# Substitutions in a nanobody directed at human valine–tRNA ligase

The nanobody covered a mostly helical surface on the GST C-terminal domain of human valine–tRNA ligase, where two stretches of the chain bring nonpolar side chains together beside several charged and polar ones. All structures and effects on binding described here were computed, and none was measured in an experiment.

Target sequence: GSRAAVLVQQWVSYADTELIPAACGATLPALGLRSSAQDPQAVLGALGRALSPLEEWLRLHTYLAGEAPTLADLAAVTALLLPFRYVLDPPARRIWNNVTRWFVTCVRQPEFRAVLGEVVLYSGARPLSHQ

Starting nanobody sequence: EVQLVESGGRLVRTGGSLRLSCAASGFTSSIGYMGWFRQAPGKEREVVAAINRSGGGTWHADFVKGRFTISRDNAKNTVYLQMNSLKPEDTAVYYCAAGRGVGSVIYPSGYDYWGQGTQVTVSS

The predicted pose of the binder on its target:
């Protein structure tokens, strides 16, 4: 296949094996839907580790597999819906600026809106933990 | 394990400038972001600024916007805080911190590693 087809498959696999587990781990406790023995800092750490390769790649690329969105972008955006809805507040989004730029770019496009509907970003009014 | 060592804190006059440095060593590949915090006597530790791994994404607290700038030199694994137009209320111990997580960049609980602190004193 083409370089683009290889990249699509690699990022879809990354979304399934790395992004989804980290996203679920970070968001379910934040929503109170999971009483977990897991350290809250550890689950946020796992999400950060999963975001780092995505952030580095997106610093130099518009979409994951080229200049147009593909299934890779849909898979990765879908994996990150809950983090952007409940975890990544405005300060965090400034830190993860390339992931944020890419996410917002994708979810505002007609093809994504048709699948995902209206996407709401976390306002940051409520921190995930009080200590 | 990651070690953080701050340097550059000293006495300066109101209106003066100072640059703090934080050298990171160890397993720094695990770090997703770094930040500067400060703590004045009798007060809680508060976030000053944060920066991502590449240096392109930054956040600054409102009380330092326009006066302080966080930056980094990736070749040296070193993060800086350039402090301009210093005021007596900026007097504090400044701490470098590094985190692996997300979503809590403005709270100490979002950071896994901490330096020893460096004293900044701003005199009238």
């Amino acid at each position: 296949g083409s370089r683009a087809a290889v990249l699509v498959q690699q990022w879809v696999s990354y979304a399934d094996t790395e992004l989804i587990p980290a996203a679920c781990g970070a968001t379910l406790p934040a929503l109170g839907l999971r009483s977990s023995a897991q350290d809250p800092q550890a689950v946020l750490g796992a999400l950060g580790r999963a975001l780092s390769p995505l952030e580095e790649w997106l610093r130099l690329h518009t979409y994951l597999a080229g200049e147009a969105p593909t299934l890779a972008d849909l898979a990765a955006v879908t994996a990150l819906l809950l983090p952007f809805r409940y975890v990544l507040d405005p300060p965090a989004r400034r830190i993860w600026n390339n992931v944020t730029r890419w996410f917002v770019t994708c979810v505002r496009q007609p093809e994504f809106r048709a699948v995902l509907g209206e996407v709401v970003l976390y306002s940051g009014a409520r921190p995930l933990s009080h200590q | 394990e990651v070690q953080l060592v701050e340097s550059g804190g000293r006495l300066v006059r109101t209106g003066g400038s100072l640059r703090l440095s934080c050298a990171a060593s160890g397993f720094t590949s695990s770090i997703g972001y770094m930040g500067w915090f400060r703590q004045a006597p009798g007060k809680e530790r508060e976030v000053v600024a944060a920066i991502n791994r590449s240096g392109g994404g930054t956040w600054h607290a409102d009380f330092v916007k326009g006066r302080f700038t966080i930056s980094r030199d990736n070749a040296k694994n070193t993060v800086y805080l350039q402090m301009n137009s210093l005021k007596p209320e900026d007097t504090a111990v400044y701490y470098c911190a590094a985190g692996r997580g997300v979503g809590s960049v403005i709270y100490p609980s979002g950071y896994d590693y901490w330096g020893q602190g460096t004293q900044v004193t701003v005199s009238s």

Residues are numbered sequentially along each chain, without an antibody numbering scheme, and belong to the nanobody unless assigned to the target. Each design was made from, and compared with, the best one so far, called the reference.

## 1. V105M and I106W

Two neighbouring CDR3 residues were enlarged: V105, which lay against target P91 and I95, and I106, which also rested on target P91. Together, V105M and I106W left the predicted hold on the target far looser than that of the starting sequence.

The nanobody could no longer be placed reliably, and the pair was dropped. Larger side chains may have lacked room around the proline, although neither substitution could be blamed individually.

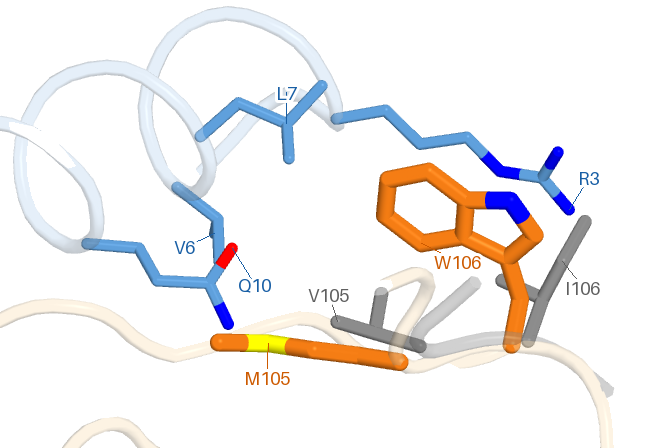
V105M and I106W with target R3, V6, L7 and Q10, the old binder laid onto the new pose, with old side chains in gray, new ones in orange and target residues in blue. Dashes in these pictures mark polar contacts in a single prediction; the text counts only contacts that most of the models share.

## 2. N52I

In CDR2, N52 hydrogen-bonded to target E55, N97 and the backbone of I95, and also packed against that isoleucine. With N52I swapped in, the nanobody ended up a far weaker predicted binder.

No dependable binding geometry emerged, and asparagine was kept. Isoleucine branches close to the backbone and has no polar side-chain group, which probably suited this partly polar site poorly.

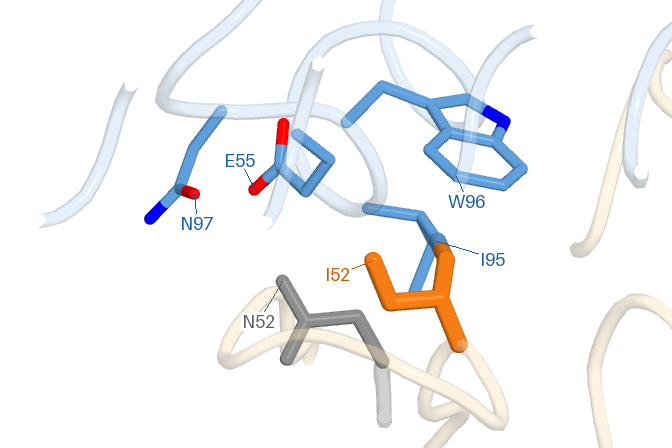
N52I with target E55, I95, W96 and N97.

## 3. G57L

G57 in CDR2 only grazed target R94, I95 and N97. As a variant of the reference, G57L was predicted to bind much more weakly.

Its placement was too uncertain to assign contacts, and it was discarded. Glycine may have allowed a loop conformation, or a close approach to the target, that leucine could not.

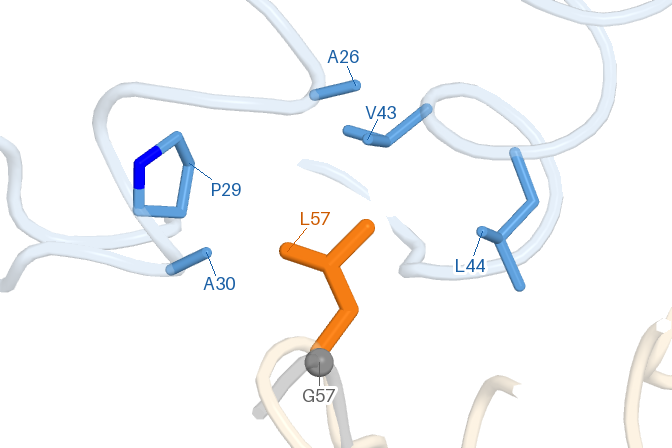
G57L with target A26, P29, A30, V43 and L44, the old binder superposed on the new pose.

## 4. N52S and R100N

N52S shortened the CDR2 residue that bonded to target E55, I95 and N97, while R100N removed a CDR3 positive charge close to the like-charged target R49. Predicted affinity was essentially unaltered, and the reference stood.

The serine still packed against target I95 but made none of the former hydrogen bonds, and N100 settled against target G45. Y33 and A50 lost their packing with target I95, and R53 lost its salt bridge to target E56. Relief of charge repulsion may have offset these losses, or a small polar residue may simply have been adequate at position 52.

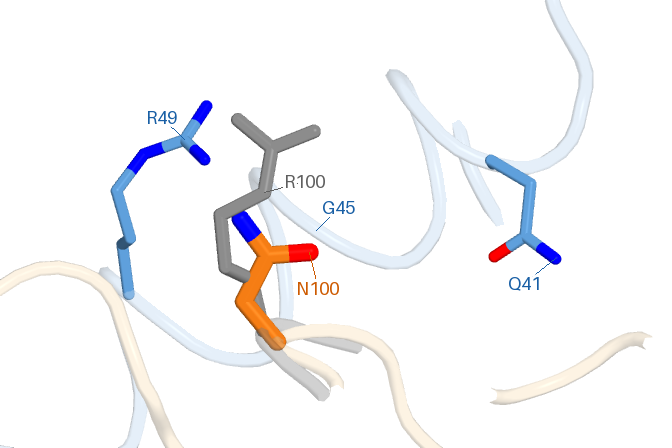
R100N with target Q41, G45 and R49.

## 5. S109E

S109E added a negative charge at a CDR3 position that formed a backbone hydrogen bond to target Q41. Modelled binding moved neither up nor down appreciably, and the substitution was not retained.

Glutamate preserved the bond, as might be expected of a main-chain interaction. Elsewhere, R100 gained packing with target G45 and a backbone hydrogen bond to target G48, while V102 lost its backbone bond to target L44.

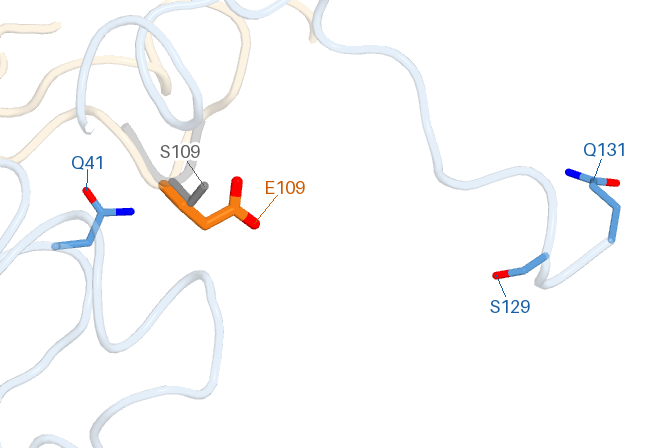
S109E with target Q41, S129 and Q131.

## 6. I51Y, G57T and V102I

In CDR2, I51 brushed target I95, and G57 lightly touched target R94, I95 and N97. V102 in CDR3 sat among target L47, L51, L88 and W96, with a main-chain hydrogen bond to target L44. Combining I51Y, G57T and V102I left the computed grip much looser.

No trustworthy complex was obtained, and all three were rejected. Crowding in the nonpolar pocket around V102 was one plausible cause and the loss of G57 another, but the effects could not be separated.

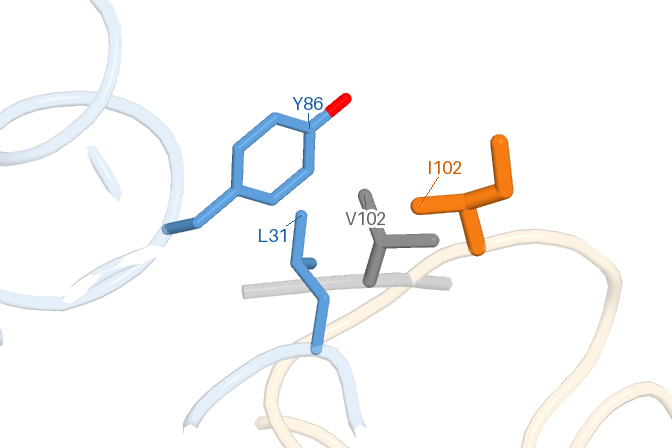
V102I with target L31 and Y86, the old binder overlaid on the new pose.

## 7. N52V and S54Q

This design altered two CDR2 residues: N52, the hydrogen-bond partner of target E55, I95 and N97, and S54, which scarcely reached target R59. With N52V and S54Q in place, the nanobody came out a far weaker binder in the prediction.

Its position on the target was uncertain, and the reference was unchanged. Valine is nonpolar and branched like isoleucine, so the resemblance to N52I pointed to position 52, without excluding a contribution from S54Q.

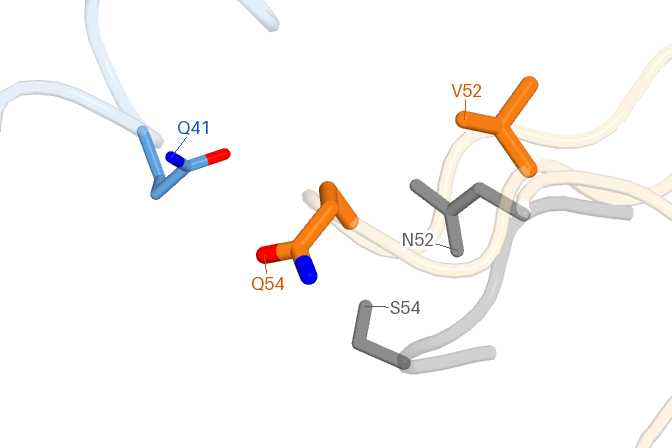
N52V and S54Q with target Q41, the old binder laid onto the new pose.

## 8. G56I and R100V

G56 in CDR2 made marginal contact with target N97, and R100 in CDR3 lay near the positive charge of target R49. The variant carrying G56I and R100V was predicted to bind about as well as the reference and was not carried forward.

I56 packed against target R59, V100 skimmed target G45, G48 and R49, and D112 gained a hydrogen bond to target Q41. These contacts looked favorable and did not explain the lack of a gain.

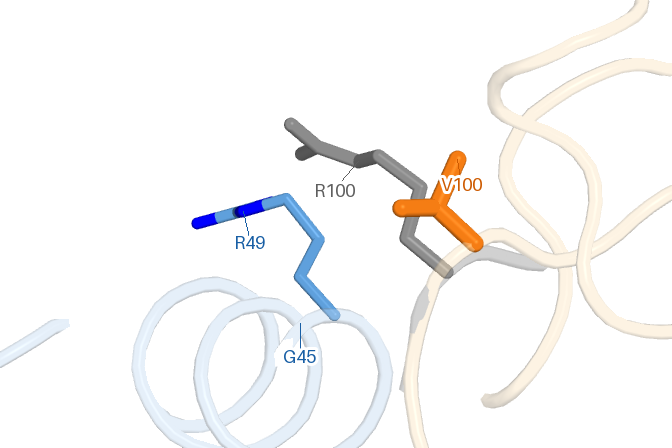
R100V with target G45 and R49.

## 9. G56Y, G103L and V105R

G56Y replaced the CDR2 glycine near target N97, and G103L replaced a CDR3 glycine that grazed target V87 and A92. V105R introduced a charge where valine had rested on target P91 and I95. Predicted affinity was severely compromised.

The design had no reliable pose and was set aside. A long, charged arginine probably fitted the nonpolar patch badly, although added bulk at either glycine could also have been responsible.

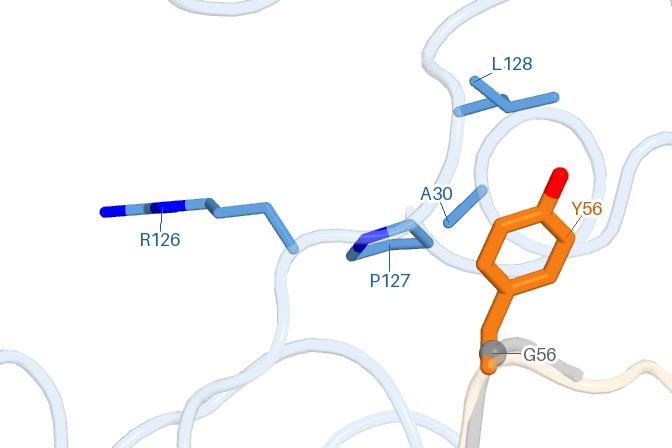
G56Y with target A30, R126, P127 and L128, the old binder superposed on the new pose.

## 10. G32F, Y33F and Y107V

In CDR1, G32 only brushed target S52 and W96, while Y33 packed against target I95. Y107 in CDR3 had no consistent target contact. After G32F, Y33F and Y107V, modelled binding moved upward, and this design became the reference.

F32 lay across target G48, R49, S52 and W96, F33 kept the contact with target I95, and V107 still had no steady partner. R100 also no longer sat close to the charge of target R49. An aromatic ring covering surface that glycine had left open was the likeliest explanation, but no design isolated it.

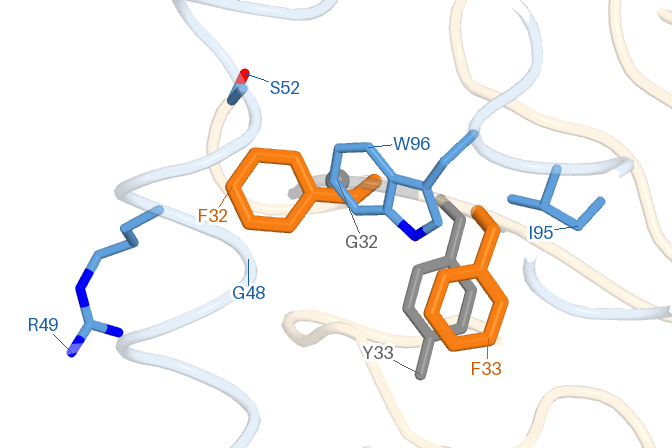
G32F and Y33F with target G48, R49, S52, I95 and W96.

## 11. R100H

In the new reference, R100 of CDR3 made only glancing contact with target G45. R100H left the predicted hold looser and was not kept.

Histidine lightly touched target G45, G48 and R49, while S54 gained packing with target R59 and V102 with target L44. These contacts did not account for the decline.

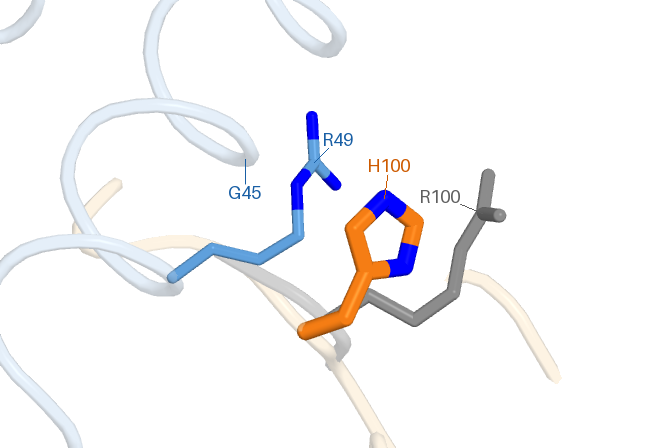
R100H with target G45 and R49.

## 12. R53S and R100S

R53 in CDR2 now only grazed target S52 and E56, as R100 in CDR3 did target G45. With R53S and R100S swapped in, the nanobody ended up a stronger predicted binder, and both entered the reference.

S53 remained in faint contact with target E56, and S100 with target G45, so no new interaction explained the gain. Removing long, flexible, charged side chains that did little at the interface may have helped, though the share of each was unknown.

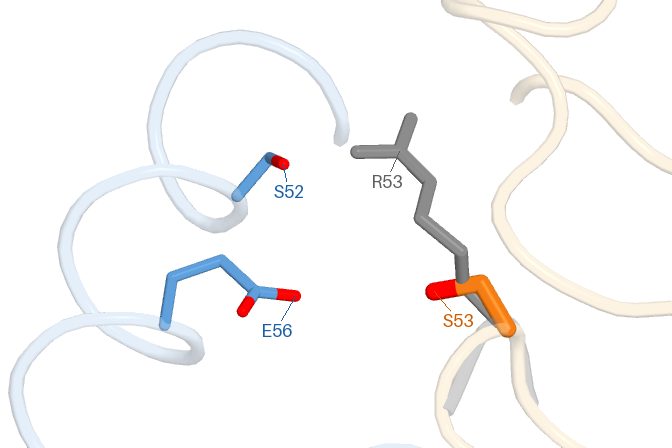
R53S with target S52 and E56.

## 13. G103S

G103 in CDR3 lay just within reach of target L44 and A92. The G103S variant was a slightly stronger binder in the prediction and became the reference.

Serine packed against target V87. The neighbouring V102 gained a backbone hydrogen bond to target W96, while losing its backbone bond to target L44 and its packing with target L51. A small side chain apparently fitted here, and the trade in contacts may explain why the benefit was modest.

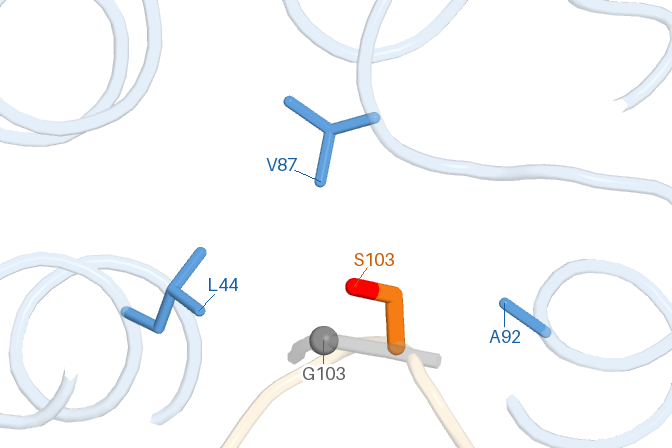
G103S with target L44, V87 and A92.

## 14. F32Y, F33M and S100Q

F32Y added a hydroxyl to the CDR1 ring covering target G48, R49, S52 and W96, and F33M replaced the ring resting on target I95. S100Q lengthened the CDR3 residue beside target G45. Expected affinity was reduced, and the reference was retained.

Y32 contacted target S52, I95 and W96 but no longer packed against target G48 or R49. M33 stayed on target I95, and Q100 reached target L44. S29 gained packing with target R49, and G57 and G101 formed backbone hydrogen bonds to target N97 and W96, respectively. N52 and V102 lost their bonds to those same two residues, and S103 lost its packing with target V87. The more polar ring may have shifted the loops, but any of the three substitutions could have contributed.

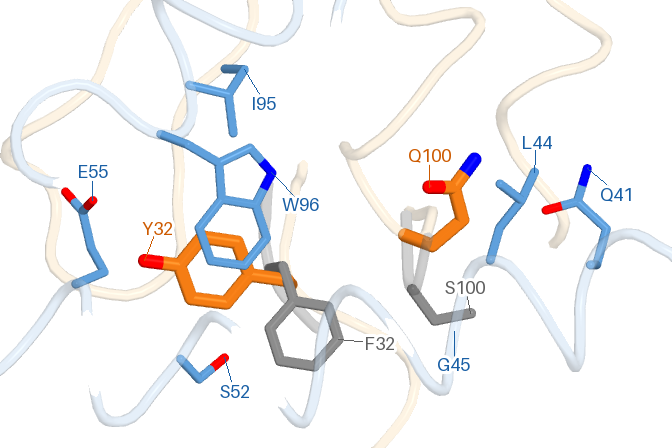
F32Y and S100Q with target Q41, L44, G45, S52, E55, I95 and W96.

## 15. I106M

I106M exchanged a branched CDR3 side chain, packed against target P91, for a longer and more flexible one. Computed binding moved sharply downward, so isoleucine stayed.

Methionine still touched target P91, but packing was lost between F32 and target S52, W59 and target R94, and V105 and target A92. The compact shape of isoleucine may have helped seat all three loops, a reading also consistent with the earlier design containing I106W.

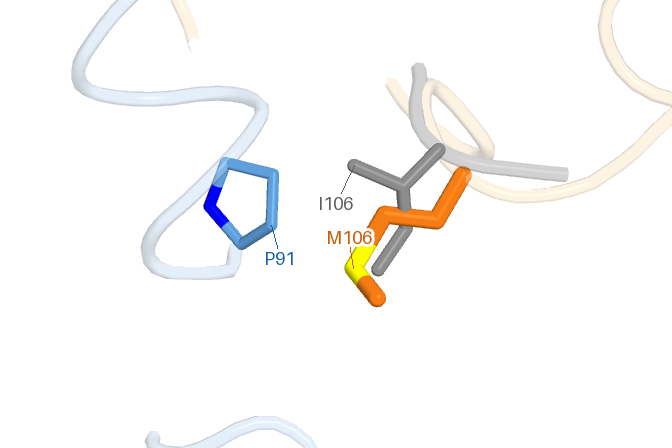
I106M with target P91.

## 16. N52W

N52 in CDR2 packed against target I95 and hydrogen-bonded to its backbone and to target N97. N52W left the modelled hold far looser and was rejected.

No binding arrangement could be assigned with confidence. Tryptophan was probably too large and too nonpolar for a site where only asparagine and, alongside R100N, serine had been tolerated.

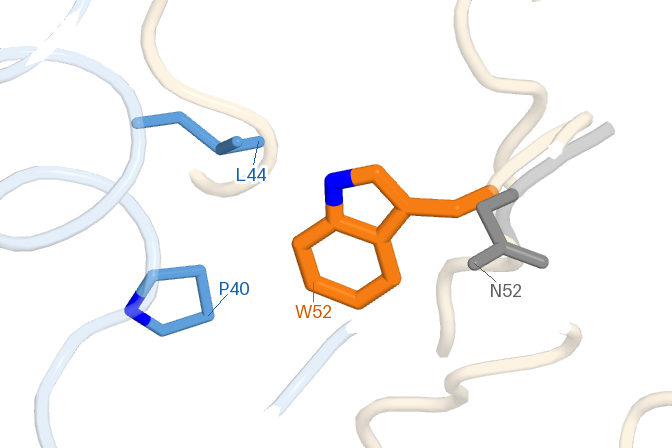
N52W with target P40 and L44, the old binder overlaid on the new pose.

## Final design and preferences of the target

Design 13 was the best overall, carrying G32F, Y33F, R53S, R100S, G103S and Y107V. It was predicted to bind far better than the starting nanobody, and its interface was modelled with confidence.

Final sequence: EVQLVESGGRLVRTGGSLRLSCAASGFTSSIFFMGWFRQAPGKEREVVAAINSSGGGTWHADFVKGRFTISRDNAKNTVYLQMNSLKPEDTAVYYCAAGSGVSSVIVPSGYDYWGQGTQVTVSS

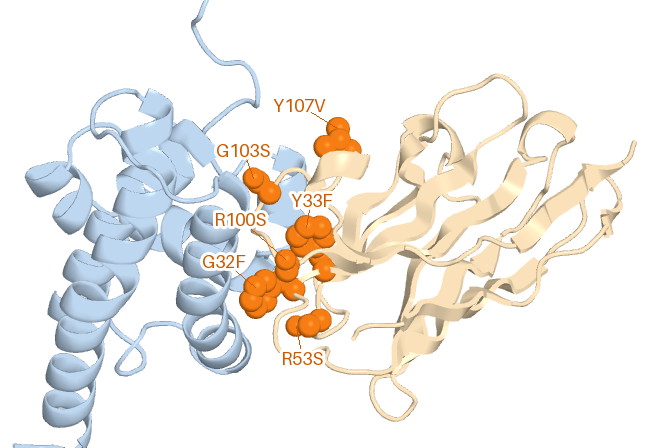
The whole final complex, with the target in pale blue, the nanobody in pale orange and side chains that differ from the start as orange spheres.

The predictions favored closely fitted nonpolar side chains in CDR3. V102 sat among target L44, L47, L88 and W96, V105 covered target P91, A92 and I95, and I106 rested on target P91. A small serine at position 103 added contact with target V87. In CDR1, the favored design placed phenylalanines at position 32, across target G48, R49, S52 and W96, and at position 33, on target I95.

In CDR2, the predictions favored a small polar residue at position 52, where asparagine bonded to target I95 and N97. W59 packed against target P91 and R94, and T58 formed a backbone hydrogen bond to target R94, although neither position was varied. At the margin of the interface, serines at positions 53 and 100 were jointly preferred to arginines.

The predictions argued against bulky or branched nonpolar residues at position 52, leucine in place of G57, histidine at position 100 and methionine at position 106. Enlarging V102 or V105 also accompanied large predicted losses, but was tested only together with other substitutions.